The target is a YlxR family protein from Eubacteriales.

Target sequence: MAQKPKPQKKIPQRKCVGCAERREKRELIRVVRLPDQGGVVLDDTGKKAGRGAYLCRNPACLKKALKARRLQNALECEIPPEVCEALTNEITKAAQSVIQNEDTKKGAPVSRVANRTPEKK

Starting nanobody, numbered sequentially rather than by an antibody scheme: QVQLVESGGGLVQAGGSLRLSCAASGSTSSIFFMGWYRQAPGKQRDFLAVIYDDGSTYYADSVKGRFTISRDNAKNTAYLQMNSLKVEDTAVYYCAALDLGDIISFYWGQGTQVTVSS

Here is the predicted structure of the unmutated complex.
């Protein structure tokens, strides 16, 4: 109990390879080329060692990063298809979450202890 | 929009070979890759092989050396040549494509059953 509370850390910013805009790191998807030929993965912790690149969670940034080869150049390798699928899914999920929040907040199934009104099919 | 239709599935003896086809139709000019996946009952869908728009290929370790992906650009068709088939290769095989057109879309075919008997 002798420790003082630590100051609130600022969220580091990173540049999206698609749009070149700086965002808070937590707003971005990190793609990393692992060392020792460990491959390419999405890094949801931000702590994986290796060469990393960041993307906004939106379709335009992914498209530009792939078509203009900005992601490939940043990682110095081709992007494996399972990583492309995972990126597409993450970006589609983020877009669906935004749409669900704006269009039909009652339609999003947020299962918690809290009650929610069931919708008819 | 892109439509993918798989064909070539069926019953084959272990040790045998089979060639799957995936014909892409519609607005196919911005397809970034075409690939093959499979799903056995009760299991997750597994990646197998992909061919990119520049002709390069990539394989899952589990099928490297046994499966070969290729593409006929004139027909907008990708092929999966499967050799030395094993019972554990039994699954529904799916074609997939990533389209980088105006809207990024990941398309799936309906799947074709491959059954490998011992």
């Amino acid at each position: 109990m002798a420790q003082k509370p630590k100051p609130q850390k600022k969220i580091p910013q990173r540049k999206c390879v698609g749009c070149a805009e700086r965002r808070e790191k937590r707003e971005l998807i990190r793609v990393v080329r692992l060392p020792d030929q460990g491959g390419v993965v999405l890094d949801d912790t931000g702590k994986k060692a290796g060469r990393g690149a960041y993307l906004c969670r939106n379709p335009a940034c992914l498209k530009k990063a792939l078509k203009a080869r900005r992601l490939q150049n940043a990682l110095e390798c081709e992007i494996p298809p399972e990583v492309c699928e995972a990126l597409t899914n993450e970006i589609t999920k983020a877009a669906q979450s935004v749409i669900q929040n704006e269009d039909t907040k009652k339609g999003a199934p947020v299962s918690r202890v809290a009650n929610r009104t069931p919708e008819k099919k | 929009q892109v439509q993918l239709v798989e064909s070539g599935g069926g019953l084959v003896q272990a040790g045998g070979s089979l060639r799957l086809s995936c014909a892409a139709s519609g607005s196919t000019s911005s397809i970034f890759f075409m690939g093959w996946y499979r799903q056995a009952p009760g299991k997750q869908r597994d990646f197998l092989a992909v061919i990119y728009d520049d002709g390069s290929t990539y394989y899952a370790d589990s099928v490297k050396g046994r499966f070969t992906i290729s593409r006929d650009n004139a027909k907008n068709t990708a092929y999966l040549q499967m050799n030395s088939l094993k019972v554990e290769d039994t699954a529904v095989y799916y074609c997939a494509a990533l389209d980088l057109g105006d809207i990024i879309s990941f398309y799936w075919g309906q799947g074709t059953q491959v059954t490998v008997s011992s």

All structures here are computed, and every effect on binding is a prediction drawn from the modelled interface, not a measurement.

What do Phe33→Leu, Leu100→Trp, Gly101→Tyr and Ile104→Leu do to the starting nanobody? They are predicted to weaken binding, so the start remains the current lead. As the pose shifts, CDR1 position 33 loses the target's Pro81 and Cys84, and CDR3 position 100 trades the target's Leu66 and Lys67 for Lys63. These losses may outweigh Leu104's new contacts with target Thr88 and Thr92.

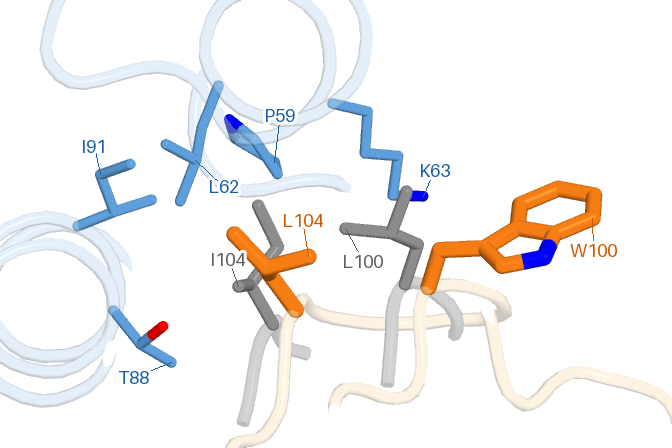
Ile104→Leu and Leu100→Trp near target Pro59, Leu62, Lys63 and Thr88, with the old binder overlaid on the new pose, old side chains gray, new ones orange and target residues blue. Here and below, any dashes link polar atoms that lie close in one sampled model; the text follows the consensus of the predictions, so the two can differ.

How does a variant with Phe32→Gln, Tyr52→Lys, Ile104→Phe and Phe106→Tyr fare? Its predicted affinity is far lower, and it has no reliable pose. In the lead, Phe32 rests on target Leu66, Tyr52 hydrogen-bonds to the target's Ile79 backbone, Ile104 lies against target Pro59, Leu62 and Lys63, and Phe106 meets target Glu85. With all four altered, none can be singled out.

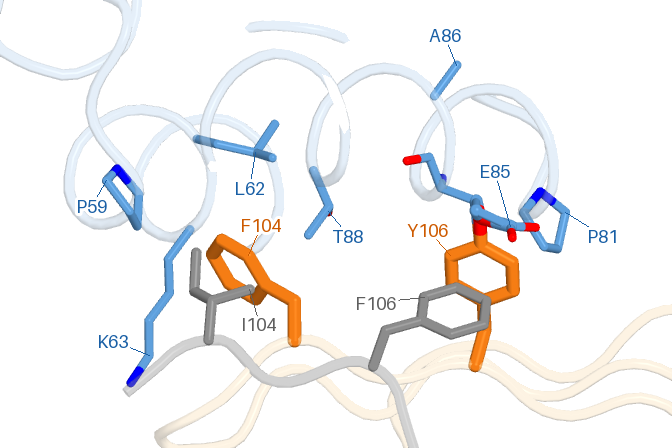
Ile104→Phe and Phe106→Tyr near target Pro59, Leu62, Lys63 and Glu85.

What about Phe33→Ile with Gly101→Arg? Predicted affinity is essentially unchanged, and the lead stays. Arg101 keeps the hydrogen bond to target Lys63, which uses the binder's backbone and so needs no particular side chain. Ile33 loses target Pro81 and Cys84, but the binder shifts and its Tyr37 reaches Pro81, perhaps compensating.

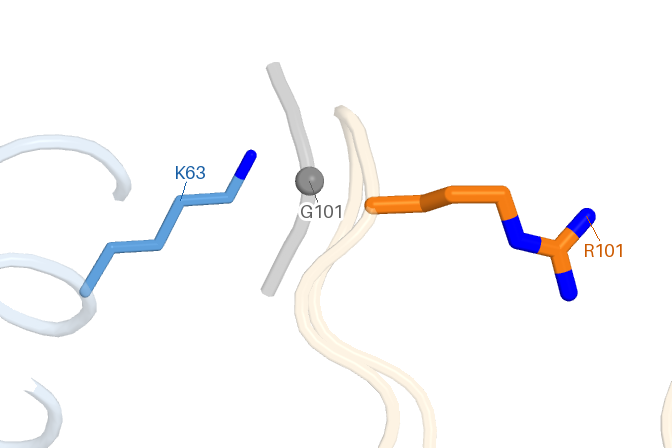
Gly101→Arg beside target Lys63.

Do Ile31→Pro and Tyr52→Phe matter? The variant is expected to bind about as well as the lead and is not kept. Binder position 31 has no steady contact either way. Without a hydroxyl, Phe52 in CDR2 loses the bond to target Ile79, while a new hydrogen bond from framework Trp108 to target Glu85 may offset this.

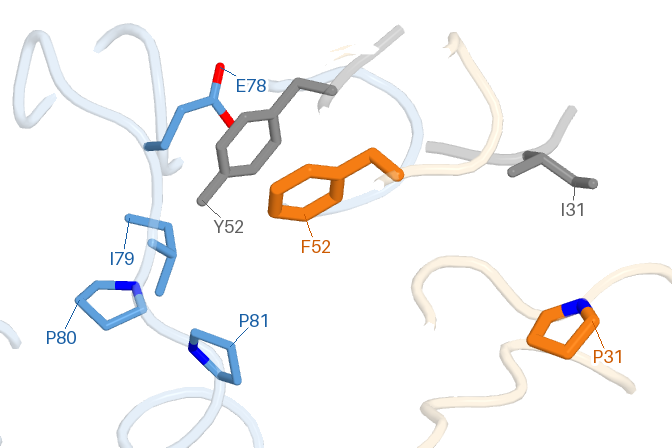
Tyr52→Phe and Ile31→Pro, with target Glu78, Ile79, Pro80 and Pro81.

What follows from Tyr52→Ile and Asp102→Ser? Predicted affinity increases, and this variant becomes the current lead. Neither new side chain explains it directly: Ile52 gives up the bond to target Ile79 and only grazes Glu78, while Ser102, like the aspartate, just brushes target Lys63. The gain may come from a shifted pose, in which binder Leu98 meets target Cys84 and Trp108 bonds to target Glu85.

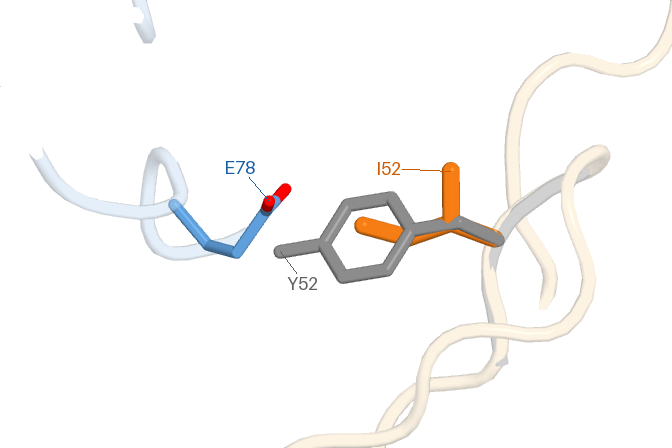
Tyr52→Ile beside target Glu78, with the old binder overlaid on the new pose.

How does this lead respond to Phe32→Tyr, Phe33→Met, Leu100→Tyr and Gly101→Thr? They are predicted to weaken binding sharply, leaving the pose uncertain. The lead's Phe32 and Leu100 both cover target Leu66 and Lys67, and its Phe33 covers target Pro81 and Cys84. Reshaping both patches at once may be too disruptive.

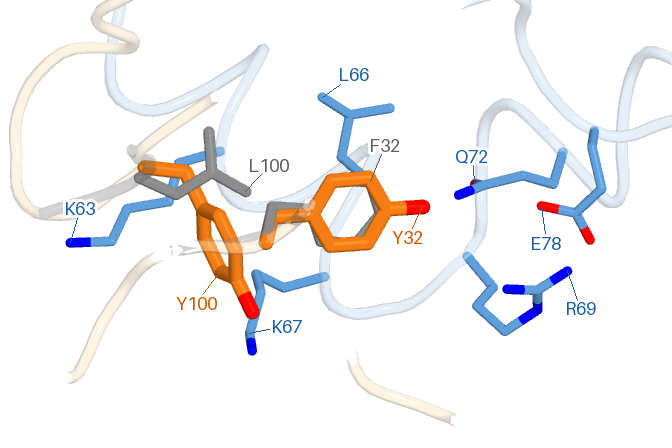
Leu100→Tyr and Phe32→Tyr, overlaid on the earlier pose near target Lys63, Leu66 and Lys67.

What is the effect of Val50→Asn and Ser105→Thr? The variant is expected to be a weaker binder. Binder position 50 still sits on target Pro81, and position 105 still skims target Thr88, so the contacts explain little. A polar amide may suit the nonpolar proline ring less well than valine does.

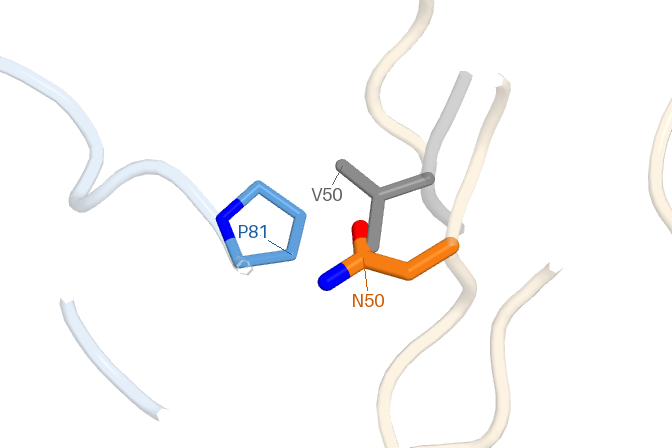
Val50→Asn beside target Pro81.

And Leu100→Ile with Gly101→Phe? Predicted affinity decreases steeply, and no dependable pose emerges. In the lead, both positions make backbone hydrogen bonds to target Lys63. Branching close to the backbone at 100, or losing glycine's flexibility, might distort the loop, although arginine was tolerated at 101 earlier.

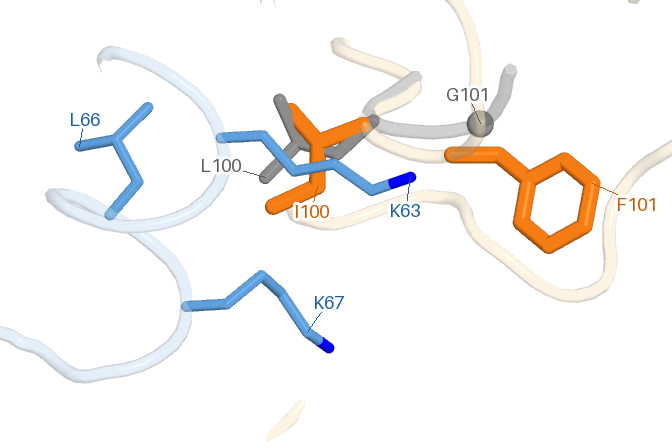
Leu100→Ile and Gly101→Phe, overlaid on the earlier pose near target Lys63, Leu66 and Lys67.

What happens with Leu100→Ser and Ile104→Val? A much weaker binder is expected, with no settled pose. The lead's Leu100 and Ile104 together cover a target helix from Pro59 to Lys67, and the smaller replacements probably bury less of it.

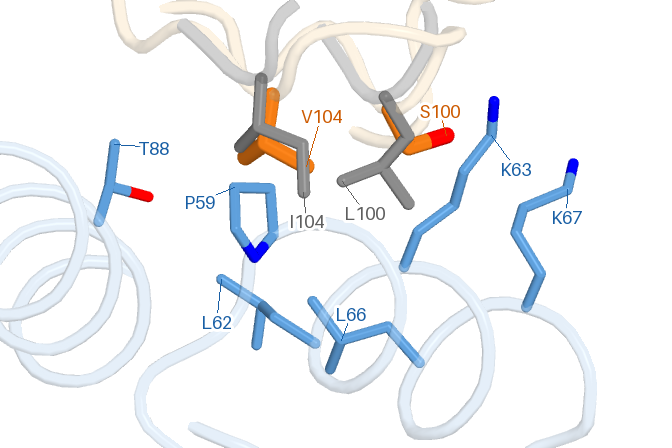
Ile104→Val and Leu100→Ser, overlaid on the earlier pose near target Pro59, Leu62, Leu66 and Lys67.

How do Ser102→Pro and Ile104→Pro affect the lead? Predicted affinity is far lower, and the binder cannot be placed reliably. Ser102 has little contact to lose, but Ile104 lies against target Pro59, Leu62, Lys63 and Thr88. Two prolines restrict the CDR3 backbone, perhaps in a way that conflicts with this lead's other contacts.

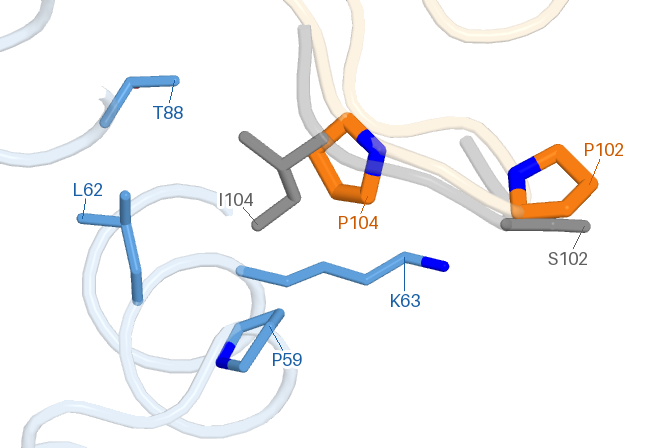
Ile104→Pro and Ser102→Pro, overlaid on the earlier pose near target Pro59, Leu62, Lys63 and Thr88.

What comes of Phe33→Leu and Leu100→Glu? The pair is predicted to weaken binding greatly, and the pose becomes unclear. Glutamate might seem a match for target Lys63 and Lys67, but the lead's leucine also covers nonpolar target Leu66, where a charge would be costly to bury. Losing Phe33's ring from target Pro81 and Cys84 may contribute.

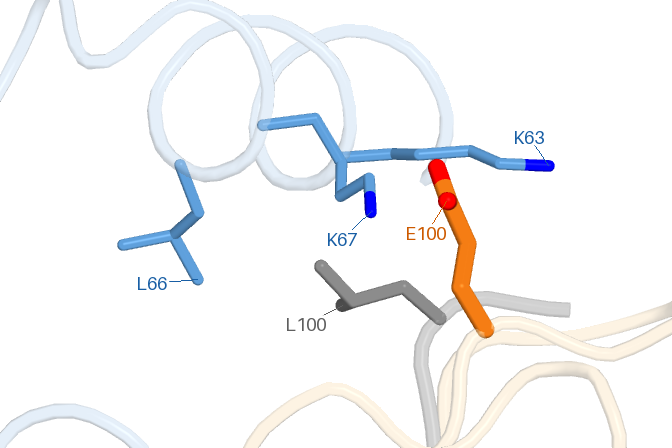
Leu100→Glu, overlaid on the earlier pose near target Lys63, Leu66 and Lys67.

Where do Phe32→Leu, Asp54→Gly, Ser102→Val and Ser105→Ala take the design? Predicted affinity drops a long way, with no trustworthy pose. The substitutions remove an aromatic ring from target Leu66 and Lys67, along with Asp54's salt bridge to target Arg69. Those seem likelier causes than the two serines, which have only glancing contacts.

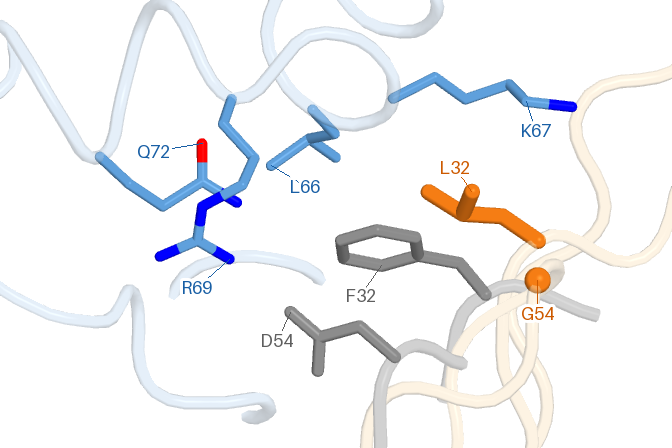
Phe32→Leu and Asp54→Gly near target Leu66, Lys67, Arg69 and Gln72.

What about Ser102→Thr with Ile104→Lys? This variant is expected to be a far weaker binder, and its placement is uncertain. The change at 102 is mild, whereas Lys104 would bring a positive charge to the target's nonpolar Pro59 and Leu62, next to its Lys63, a plausible mismatch.

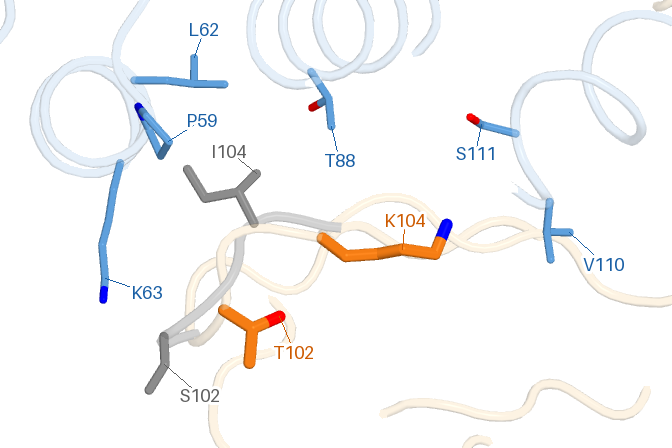
Ile104→Lys and Ser102→Thr, overlaid on the earlier pose near target Pro59, Leu62 and Lys63.

How do Asp53→Leu and Phe106→Ile fare? Predicted affinity is much lower, with no clear pose. Leucine cannot keep Asp53's salt bridge to target Lys67, and isoleucine offers less flat surface than Phe106 to target Glu85. Either loss could matter.

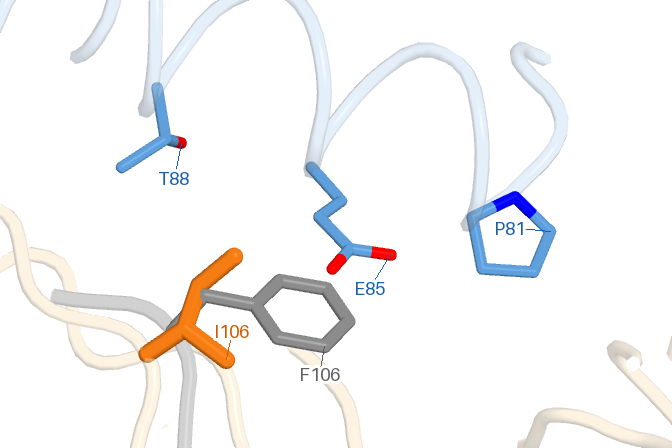
Phe106→Ile near target Pro81, Glu85 and Thr88.

What results from Phe32→His, Ile52→Tyr, Ser102→Pro and Ile104→Pro? Together they are predicted to strengthen binding, giving a new lead. In a shifted pose, Pro104 sits on target Pro59, Leu62 and Lys63, while His32 only grazes target Leu66 and Lys67, and Tyr52 has no steady partner. These contacts do not explain the gain. The same prolines fared badly alone, so their effect evidently depends on position 32, position 52 or both.

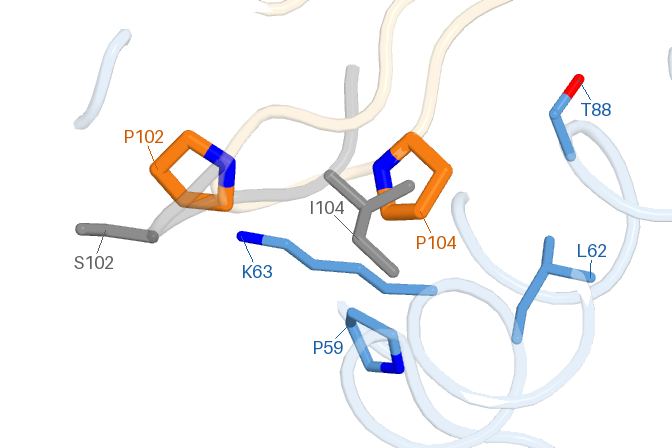
Ile104→Pro and Ser102→Pro near target Pro59, Leu62, Lys63 and Thr88.

What do Phe33→Tyr and Ile103→Phe do to this lead? Predicted affinity decreases. Tyr33 adds packing and a hydrogen bond at the target's Pro81, and Phe103 settles onto target Pro59. The pose also shifts, and the added contacts leave the decline unexplained.

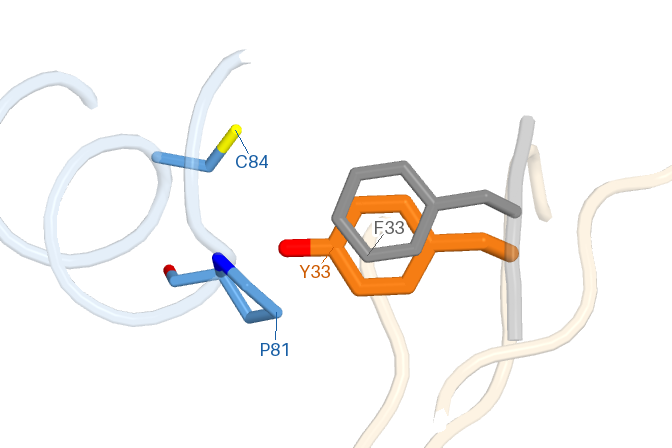
Phe33→Tyr beside target Pro81 and Cys84.

And Tyr58→Phe with Phe106→Ile? A weaker binder is expected. Phe58 still meets target Glu78 and Ile106 still meets target Glu85, so no lost partner accounts for it. Both variants with Ile106 score below their leads, suggesting that the ring fits better, though neither isolates it.

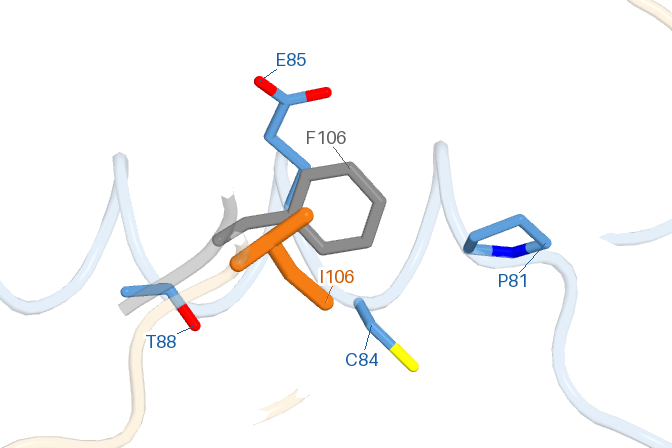
Phe106→Ile near target Pro81, Cys84, Glu85 and Thr88.

What is the effect of Thr28→Ile and His32→Tyr? Predicted affinity is far higher, and this becomes the current lead. Where histidine made only light contact, Tyr32 nestles among target Leu66, Gln72, Glu78 and Cys84, hydrogen-bonding to Gln72, Glu78 and the Ile79 backbone. As the pose adjusts, binder Tyr52 regains its bond to target Ile79, and Asp53 pairs with target Arg69. Position 28 has no steady contact, so Tyr32 is the likely cause, although it did not rescue the earlier variant that also changed positions 33, 100 and 101.

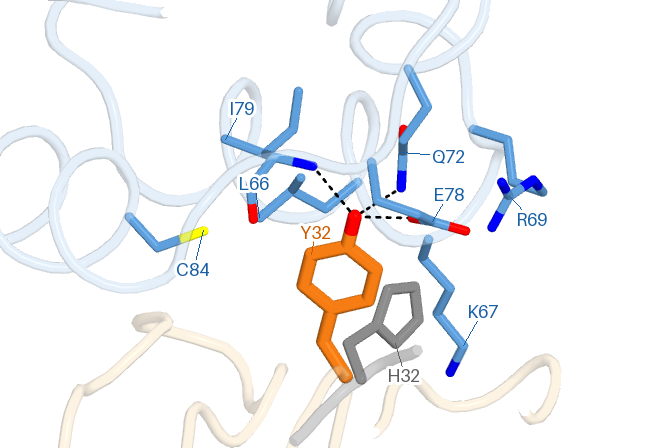
His32→Tyr among target Leu66, Gln72, Glu78, Ile79 and Cys84.

What happens with Tyr32→Ser, Tyr52→Thr, Tyr59→Arg and Gly101→Ser? They are predicted to weaken binding greatly, and the binder adopts a different pose. Ser32 and Thr52 now lie against target Lys63 and Lys67 respectively, and the tyrosines' hydrogen bonds are gone, probably because the short replacements lack their reach. Binder positions 59 and 101 had little or no contact to lose.

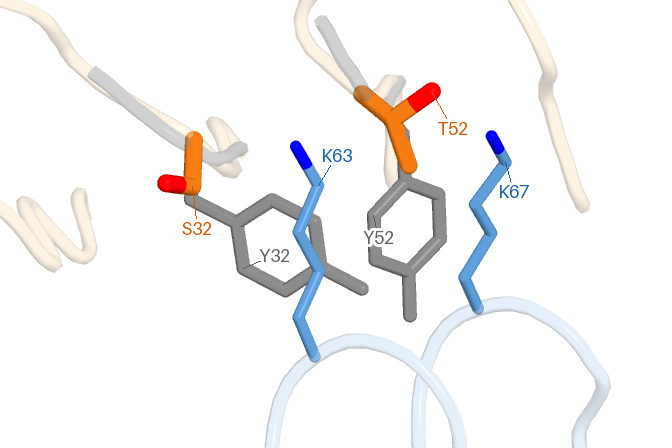
Tyr32→Ser and Tyr52→Thr near target Lys63 and Lys67, with the old binder overlaid on the new pose.

The best design overall differs from the start by Thr28→Ile, Phe32→Tyr, Asp102→Pro and Ile104→Pro. It has a confidently modelled interface and is expected to be a far stronger binder.

Final sequence: QVQLVESGGGLVQAGGSLRLSCAASGSISSIYFMGWYRQAPGKQRDFLAVIYDDGSTYYADSVKGRFTISRDNAKNTAYLQMNSLKVEDTAVYYCAALDLGPIPSFYWGQGTQVTVSS

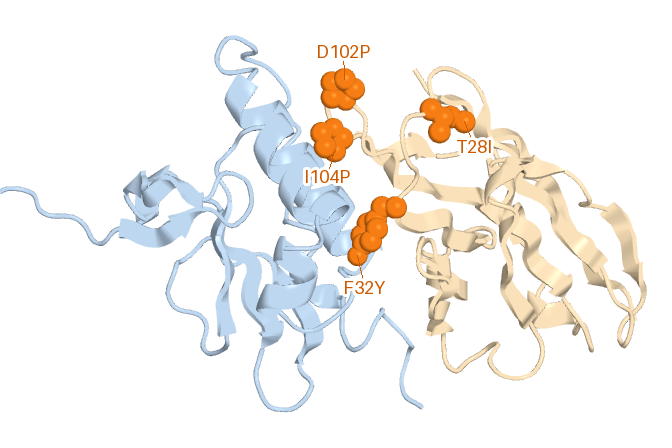
The final complex, with the target pale blue, the binder pale orange and side chains that differ from the start as orange spheres.

For this target, the predictions favor tyrosine at binder position 32, combining a ring on target Leu66 and Cys84 with hydrogen bonds to Gln72, Glu78 and Ile79. Binder Tyr52 supports it at Ile79, and Asp53 complements target Arg69. Nonpolar side chains carry much of the rest: the binder's Phe33, Val50, Leu98 and Phe106 cover the target's Pro81, Cys84 and Glu85, with Trp108 hydrogen-bonding to Glu85. Along the other target helix, binder Leu100 covers Leu66 and Lys67, Ile103 meets Pro59, and Pro104 fits against Pro59, Leu62 and Lys63.

The predictions disfavor replacing the binder's Leu100 or Phe106, putting charged or polar groups at its positions 50 and 104, and shrinking its tyrosines at 32 and 52 together. Because the substitutions always came in groups, these preferences are inferences, and the CDR3 prolines are favored only with suitable partners in the other loops.